# Side-chain replacements in a minibinder against a SET domain-containing protein

The target is a SET domain-containing protein from a Gemmatimonadota bacterium.

Target sequence: MFLIPTYVGPSAIHGYGVFTAVPIAANTVIWQFVEGVDLRLSEGDLLAVPPQIRAPLRSYCYREESGAYVLCGDNAKFMNHSVRPSCDDDGVATVVPRDLPVGAELTCDYRAFDYDTINGRGEWFTATAAR

Starting binder sequence: GEETMKERMQRYAEGGDENNEFSAIEILVLYIKLLKRHREDNGDSDESLESILSGLSSSPTLNPYARELIDLLLDFFKQ

Structure prediction before any mutation:
């Protein structure tokens, strides 16, 4: 769950992206997993949806080390990937390392937290531009 | 009072974002939350997923993408 107000809009990176609605000071934690807002999905949970929407659904997920698929329940699922991200992840939380102005795009490096990307297994877990 | 899961799904389905793909994905997120709660309650909920989806599907202002998703979910759930 984002801990600061955000909005979705057109991105210079790809399609739509996530932007901060407020100035963010350096070293602010802006996202943490929140039970009841964010979802951990098993393989059985994915099979409970129609086959036609399983791949789209997975494209909004990242993979934890435990093997669970995490679906963010808010705007965080739309955050774009960047090799020079505005946000840092340590596997527990998302932190902004430098001051960001209102309207800055929030981006992350999927290699920092997506278990399939870290282990080179990301072909079916590779984030789409929408993620 | 506090918004029920059904009321939340209906608000998203009837929202002003009729041409916005994000309305459909938000319905999917709510559907999955309802499905997981239904499994945890072991069917003790008075309101079934089918009843909730059917109620949303009958809305005259339903977003076209949301309608397609709801119809697909209903067909899958009923099989």
């Amino acid at each position: 769950m984002f801990l600061i107000p955000t909005y979705v809009g057109p991105s210079a990176i790809h399609g739509y992206g996530v932007f901060t609605a407020v100035p963010i000071a350096a070293n602010t934690v802006i996202w943490q997993f929140v039970e009841g807002v964010d979802l951990r999905l098993s393989e059985g949970d994915l099979l409970a949806v129609p086959p036609q929407i399983r791949a789209p659904l997975r494209s909004y997920c990242y993979r934890e080390e435990s093997g669970a698929y995490v679906l963010c329940g808010d705007n965080a699922k739309f955050m774009n990937h960047s090799v020079r991200p505005s946000c840092d992840d340590d596997g527990v939380a998302t932190v902004v390392p430098r001051d960001l102005p209102v309207g800055a795009e929030l981006t992350c490096d999927y290699r920092a937290f997506d278990y399939d990307t870290i282990n080179g297994r990301g072909e079916w877990f590779t984030a789409t531009a929408a993620r | 009072g506090e918004e029920t899961m059904k009321e939340r799904m209906q608000r998203y389905a009837e929202g002003g974002d009729e041409n916005n793909e994000f309305s459909a994905i938000e319905i999917l997120v709510l559907y999955i939350k309802l499905l997981k709660r239904h499994r945890e309650d072991n069917g003790d909920s008075d309101e079934s997923l089918e009843s909730i989806l059917s109620g949303l599907s009958s809305s005259p202002t339903l977003n076209p993408y949301a309608r397609e998703l709801i119809d697909l979910l209903l067909d899958f759930f009923k099989q």

Every structure and outcome here is a computed prediction, and none is a laboratory measurement.

## 1. Positions 22 and 32

This variant changes the binder's F to P at position 22 and I to G at position 32. F22 rests against target V8, Y16 and F78, and I32 against target L39, L41, V49 and L57. The pair is predicted to be strongly deleterious, with no reliable placement on the target. Both replacements remove hydrophobic bulk and can destabilize a helix, so either could be responsible.

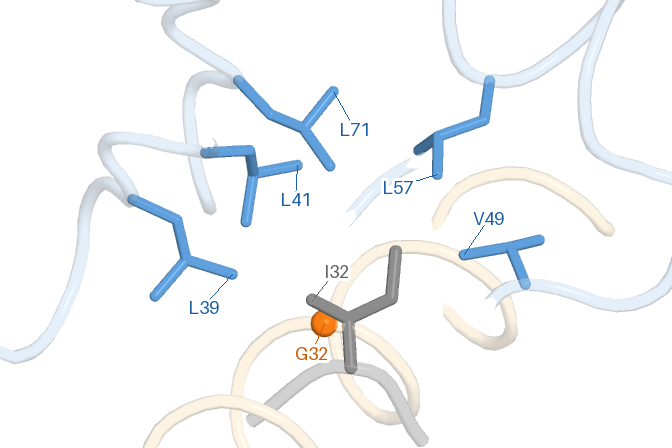
I to G at position 32 beside target L39, L41, V49 and L57, with the old side chain gray, the new one orange and target residues blue. The close-ups each come from a single predicted structure, whose polar contacts are dashed; the text goes by what most predictions agree on, which may be fewer bonds.

## 2. Position 31

Binder Y31 leans on target V49. Replacing Y with F at position 31 is predicted to be damaging, and the binding arrangement becomes uncertain. Only a hydroxyl is removed, which suggests that it matters, although the starting contacts do not show why.

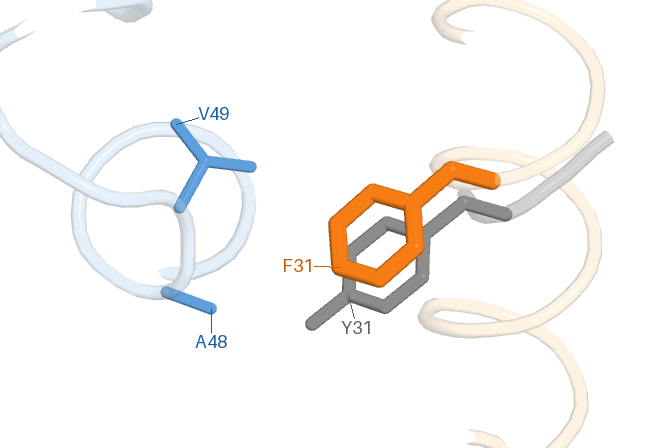
Y to F at position 31, near target A48 and V49.

## 3. Position 25

Next comes I to M at position 25, where the isoleucine touches target Y60, K77 and F78. The replacement is predicted to be neutral. Methionine keeps Y60 and K77 but loses F78, so a flexible hydrophobic chain seems an adequate substitute. The starting design remains the parent sequence, the one on which new variants are built.

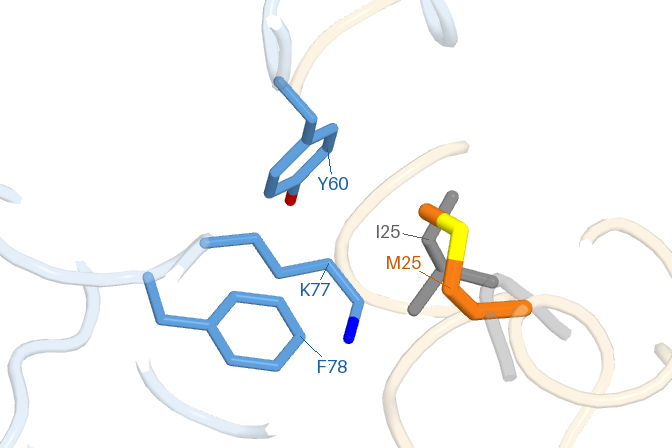
I to M at position 25, among target Y60, K77 and F78.

## 4. Position 76

Binder F76 covers the target stretch A48, V49, P50 and P51. F to L at position 76 is predicted to be severely damaging, leaving no dependable model of the complex. Leucine is also hydrophobic, so the likely missing feature is the flat ring, a shape that packs well against proline.

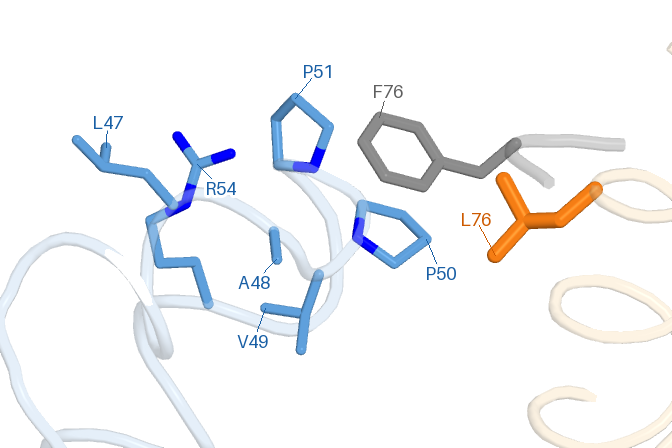
F to L at position 76, alongside target A48, V49, P50 and P51.

## 5. Position 22

The replacement is F to V at position 22, removing the ring that meets target V8, Y16 and F78. It is predicted to be deleterious, and the binder's placement is unresolved. Lost packing may contribute in this background, but there are no new contacts to confirm it.

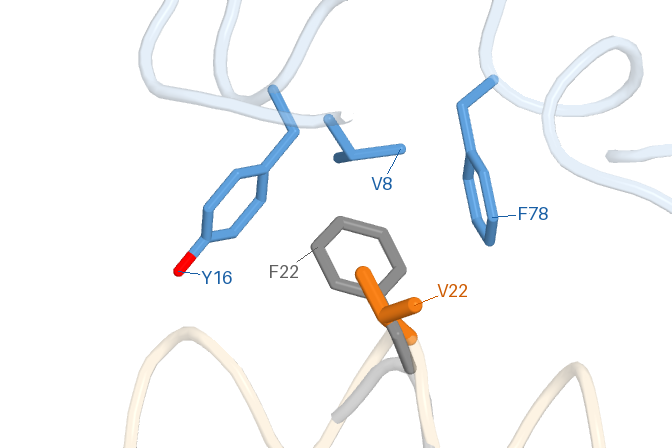
F to V at position 22, facing target V8, Y16 and F78.

## 6. Position 22

The same ring, against target V8, Y16 and F78, now undergoes F to P at position 22 alone. This is predicted to be tolerated, with no clear gain, and the parent sequence stays. Proline still reaches Y16 and F78, perhaps fitting because it lies near the start of its helix. Size alone therefore cannot explain the valine result, and variant 1's loss probably involves the glycine at position 32.

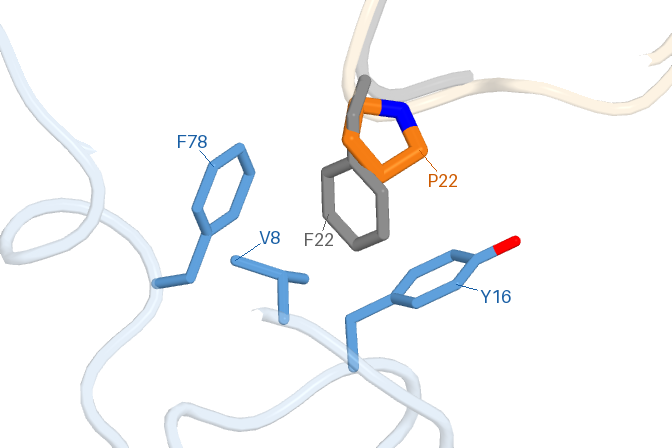
F to P at position 22, with target V8, Y16 and F78.

## 7. Positions 22, 25, 36 and 76

This variant combines F to L at position 22, I to E at 25, K to R at 36 and F to H at 76. Binder F22 and I25 share target F78, K36 bonds to target D45 and the R40 backbone, and F76 covers target A48 through P51. The set is predicted to be highly deleterious, and no convincing complex forms. A charge against the aromatic patch at position 25 is a plausible cause, though it is not isolated.

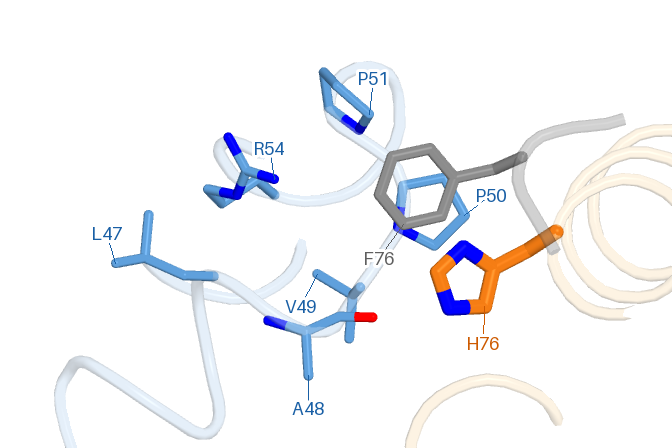
F to H at position 76, next to target A48 through P51.

## 8. Positions 32 and 76

Here I to F at position 32 accompanies F to H at position 76. The isoleucine contacts target L39, L41, V49 and L57, and the phenylalanine target A48 through P51. Together they are predicted to be beneficial, and both enter the parent sequence.

Binder F32 touches target L41, D45, V49 and L57, possibly filling the pocket more fully. H76 keeps a ring against target A48 and P50 and hydrogen-bonds to the A48 backbone. Binder K36 also switches its salt bridge from target D45 to E35. This comparison cannot divide the credit.

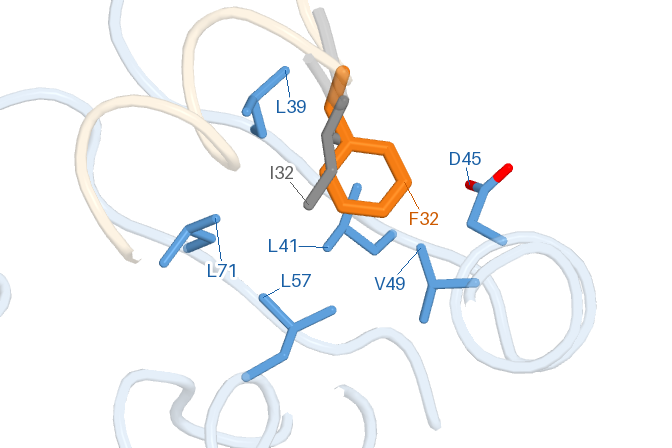
I to F at position 32, amid target L39, L41, D45, V49 and L57.

## 9. Positions 1, 3, 32 and 33

The replacements are G to Q at position 1, E to L at 3, F to I at 32 and K to R at 33. The first two sites make no lasting target contact. F32 occupies the pocket by target L41, and K33 touches target V37 and L39, hydrogen-bonding to the V37 backbone. The combination is predicted to be damaging. Arginine preserves those contacts, whereas I32 trades target L41 and D45 for L39. Poorer pocket filling is plausible, but the other replacements may contribute.

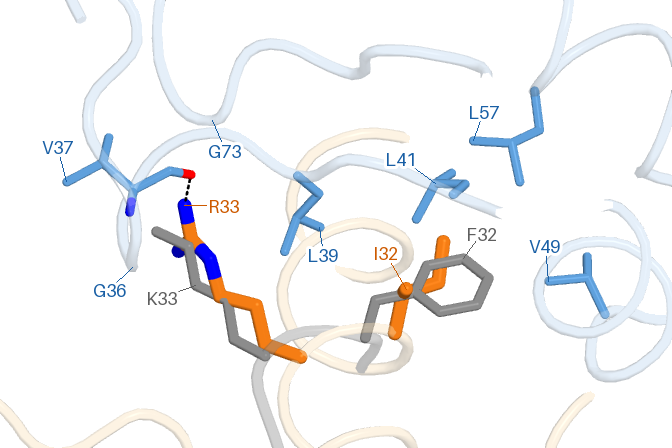
F to I at position 32 and K to R at 33, near target V37, L39, L41, V49 and L57.

## 10. Position 26

Binder E26 forms a salt bridge with target K77. Shortening it, E to D at position 26, is predicted to be deleterious. The bridge survives, while binder V29 gains target G73 and binder L73 loses target I53. Aspartate's shorter reach may shift the binder, and it is also less suited to a helix.

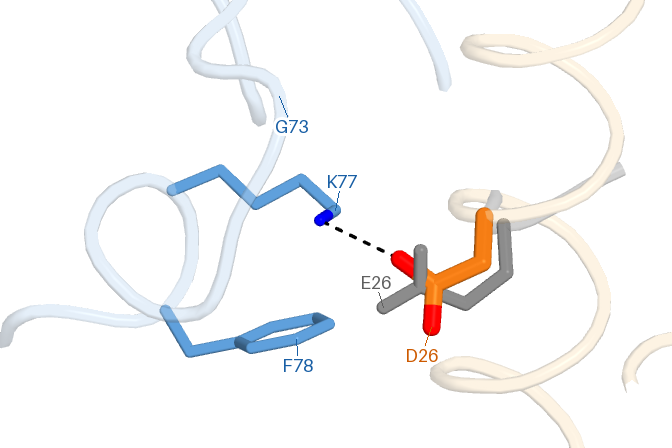
E to D at position 26, by target G73, K77 and F78.

## 11. Positions 21, 28, 36 and 69

This variant makes E to V at position 21, L to E at 28, K to Y at 36 and L to Q at 69. E21 touches target Y16, K36 pairs with target E35, and both leucines meet target I53, with L28 also reaching L57. The result is predicted to be very damaging, with no trustworthy docking. Polar groups against I53 and the lost salt bridge are both reasonable suspects.

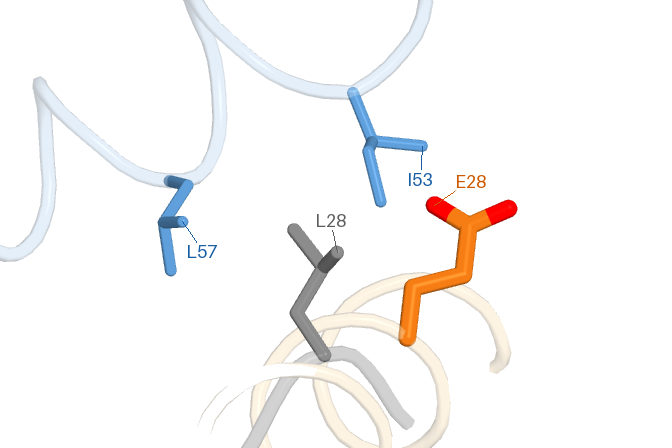
L to E at position 28, opposite target I53 and L57.

## 12. Positions 22, 31, 32 and 72

The binder receives F to E at position 22, Y to L at 31, F to K at 32 and L to H at 72. F22 and F32 occupy their hydrophobic sites, Y31 grazes target A48 and V49, and L72 meets target P50, Q52 and I53. These replacements are predicted to be strongly deleterious, and the complex is poorly defined. Burying charges in place of rings is probably costly, though no single cause is established.

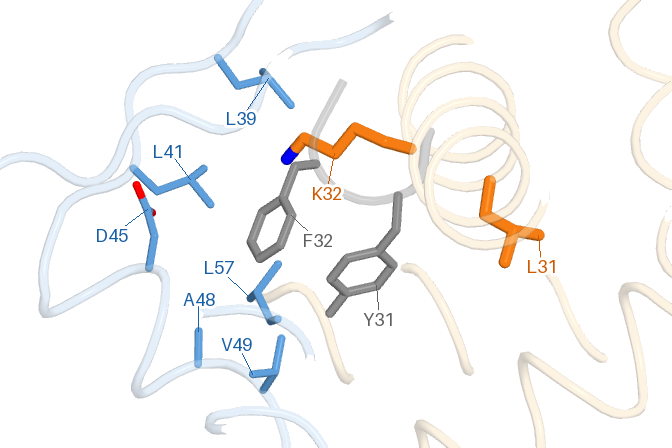
F to K at position 32 and Y to L at 31, overlaid on the parent sequence's pose near target L41, A48, V49 and L57.

## 13. Positions 21 and 33

E to L at position 21 is paired with K to R at position 33. The glutamate touches target Y16, and the lysine target V37 and L39. This variant is predicted to be deleterious. L21 makes no steady contact. R33 adds a hydrogen bond to the target G73 backbone but stops packing against V37, and binder L28 loses target I53. The added bond apparently does not offset the other changes.

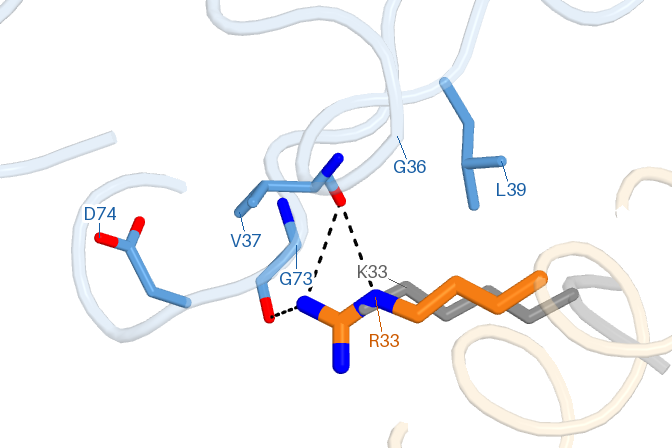
K to R at position 33, near target V37, L39 and G73.

## 14. Position 76

H to F at position 76 restores the original residue, replacing a histidine that touches target A48 and P50 and bonds to the A48 backbone. The reversal is predicted to be neutral, and histidine is retained. Phenylalanine loses the hydrogen bond but packs against A48, V49 and P50. Either ring seems to serve, which points to F32 as the main source of variant 8's gain.

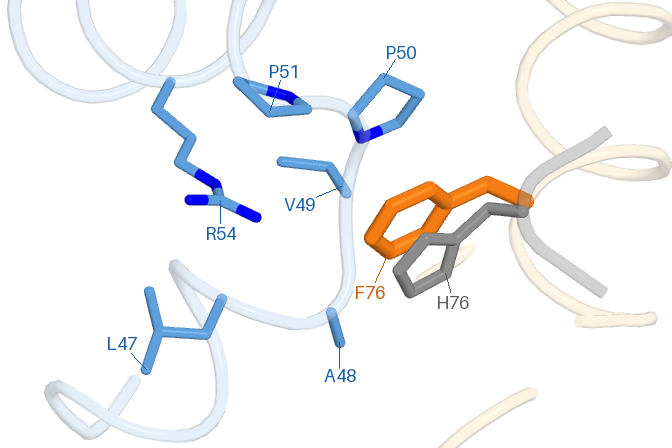
H to F at position 76, against target A48, V49 and P50.

## 15. Position 22

F to V at position 22 returns, now with F32 and H76 present. The phenylalanine still contacts target V8, Y16 and F78. This time the replacement is predicted to be advantageous, and V22 joins the parent sequence.

Valine touches only F78, but binder N19 now packs against and hydrogen-bonds to target Y16, and binder E21 bonds to target Y60. A smaller residue may let this end settle differently once the rest is better anchored. Compared with variant 5, the same replacement has the opposite effect, so background matters.

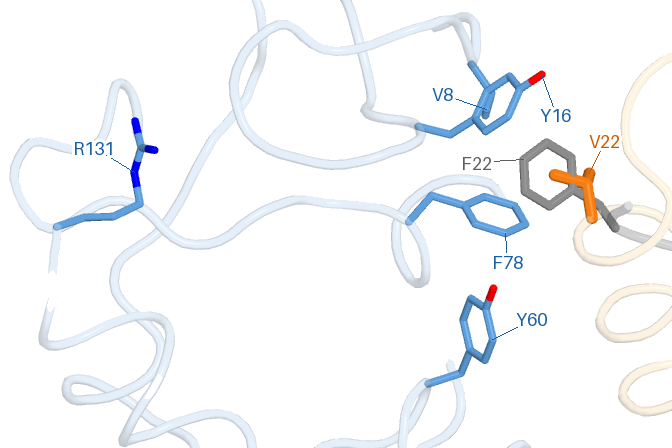
F to V at position 22, with target V8, Y16, Y60 and F78.

## 16. Positions 22, 25, 28 and 35

The replacements are V to E at position 22, I to G at 25, L to P at 28 and L to K at 35. The old residues meet, in order, target F78, the patch of Y60, K77 and F78, I53 and, faintly, A48. The variant is predicted to be severely deleterious, with no credible binding position. Glycine and proline within the main contact helix probably disrupt it, on top of the lost hydrophobic packing.

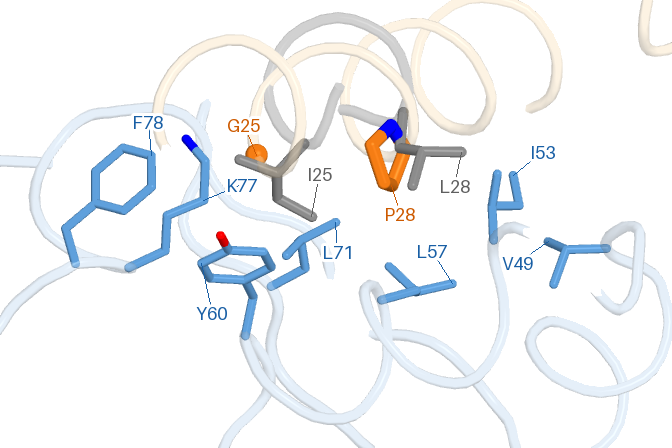
I to G at position 25 and L to P at 28, near target I53, Y60, K77 and F78.

## 17. Positions 33, 35, 38 and 49

This set comprises K to Q at position 33, L to K at 35, H to A at 38 and L to V at 49. K33 engages target V37 and L39, L35 brushes target A48, and the others have no persistent target partner. It is predicted to be damaging. Q33 keeps the backbone bond to V37 but not the packing against it, and K35 makes no stable contact. Binder Y31 also loses target V49 and a hydrogen bond to the A48 backbone. These losses may explain the decline, without singling out a replacement.

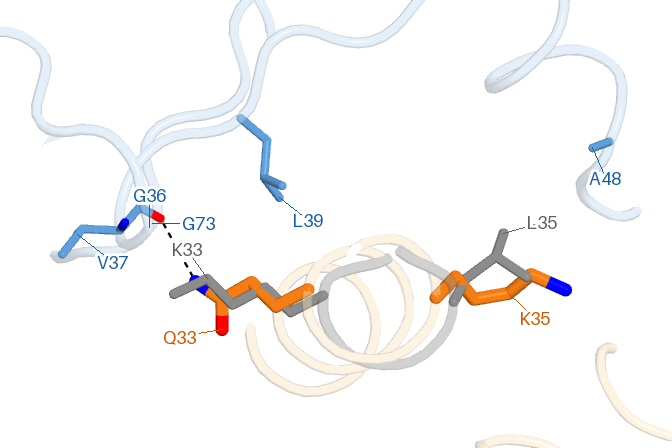
K to Q at position 33 and L to K at 35, near target V37, L39 and A48.

## 18. Positions 19, 22, 25 and 36

Here the binder takes N to P at position 19, V to I at 22, I to M at 25 and K to R at 36. N19 bonds to target Y16, V22 touches target F78, I25 meets target Y60, K77 and F78, and K36 pairs with target E35. The combination is predicted to be beneficial and becomes the parent sequence.

P19 packs against Y16 without the hydrogen bond, I22 and M25 keep their predecessors' partners, and R36 exchanges the salt bridge for a bond to the target R40 backbone. Proline may stiffen its loop and the hydrophobic residues may fit more snugly, but the gain belongs to the group.

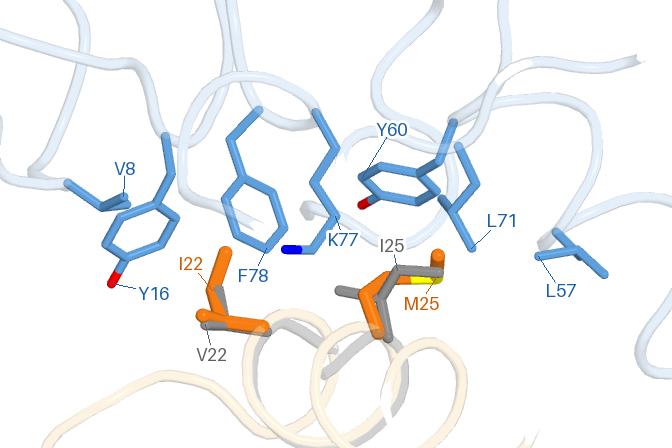
I to M at position 25 and V to I at 22, beside target Y60, K77 and F78.

## 19. Position 33

K to Q at position 33 is now made alone. The lysine bonds to the backbones of target G36 and V37 and packs against V37 and L39. The replacement is predicted to be deleterious. Glutamine loses the G36 bond and the V37 packing, and binder Y31 again lets go of target A48 and V49. Lysine's long chain and charged tip appear to suit this loop better.

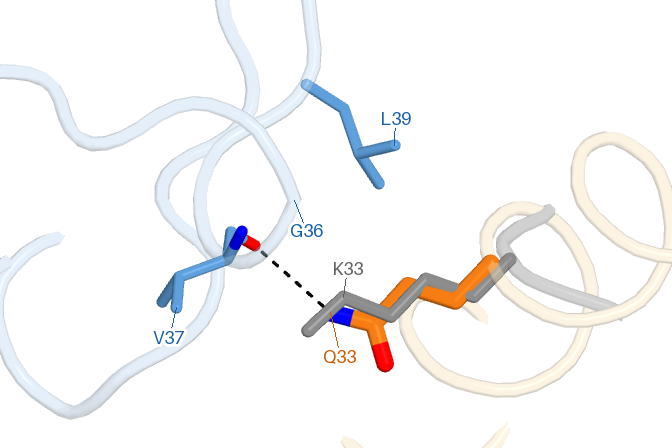
K to Q at position 33, by target G36, V37 and L39.

## What the predictions favor

Variant 18 is the best design overall and is predicted to be far better than the start. It carries P19, I22, M25, F32, R36 and H76.

Final binder sequence: GEETMKERMQRYAEGGDEPNEISAMEILVLYFKLLRRHREDNGDSDESLESILSGLSSSPTLNPYARELIDLLLDHFKQ

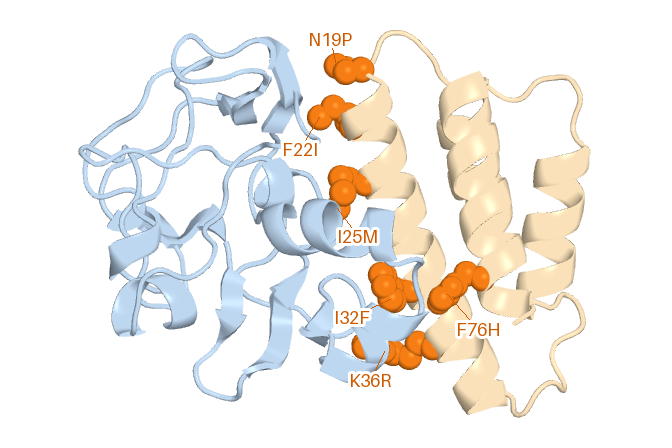
The final complex, with the target pale blue, the binder pale orange and side chains that differ from the start as orange spheres.

The predictions favor a hydrophobic face on an intact helix. Binder position 32 prefers phenylalanine in the pocket formed by target L41, V49 and L57. Position 25 accepts isoleucine or methionine against target Y60, K77 and F78, while binder leucines 28, 69 and 72 cover target I53. Position 76 favors a flat ring, histidine or phenylalanine, over target A48 to P50. Position 22 depends on context, with valine or isoleucine against target F78 in the better designs.

Around this face, the models prefer binder E26 paired with target K77, Y31 with its hydroxyl near the target A48 backbone, and K33 at the target G36–V37 loop. Binder R36 and R39 complete the edge at the target R40 backbone and D45.

They disfavor aspartate at binder position 26, phenylalanine at 31, glutamine at 33 and leucine at 76. Charges on the hydrophobic face, and glycine or proline in the middle of the helix, also look best avoided, although that evidence comes from combined replacements.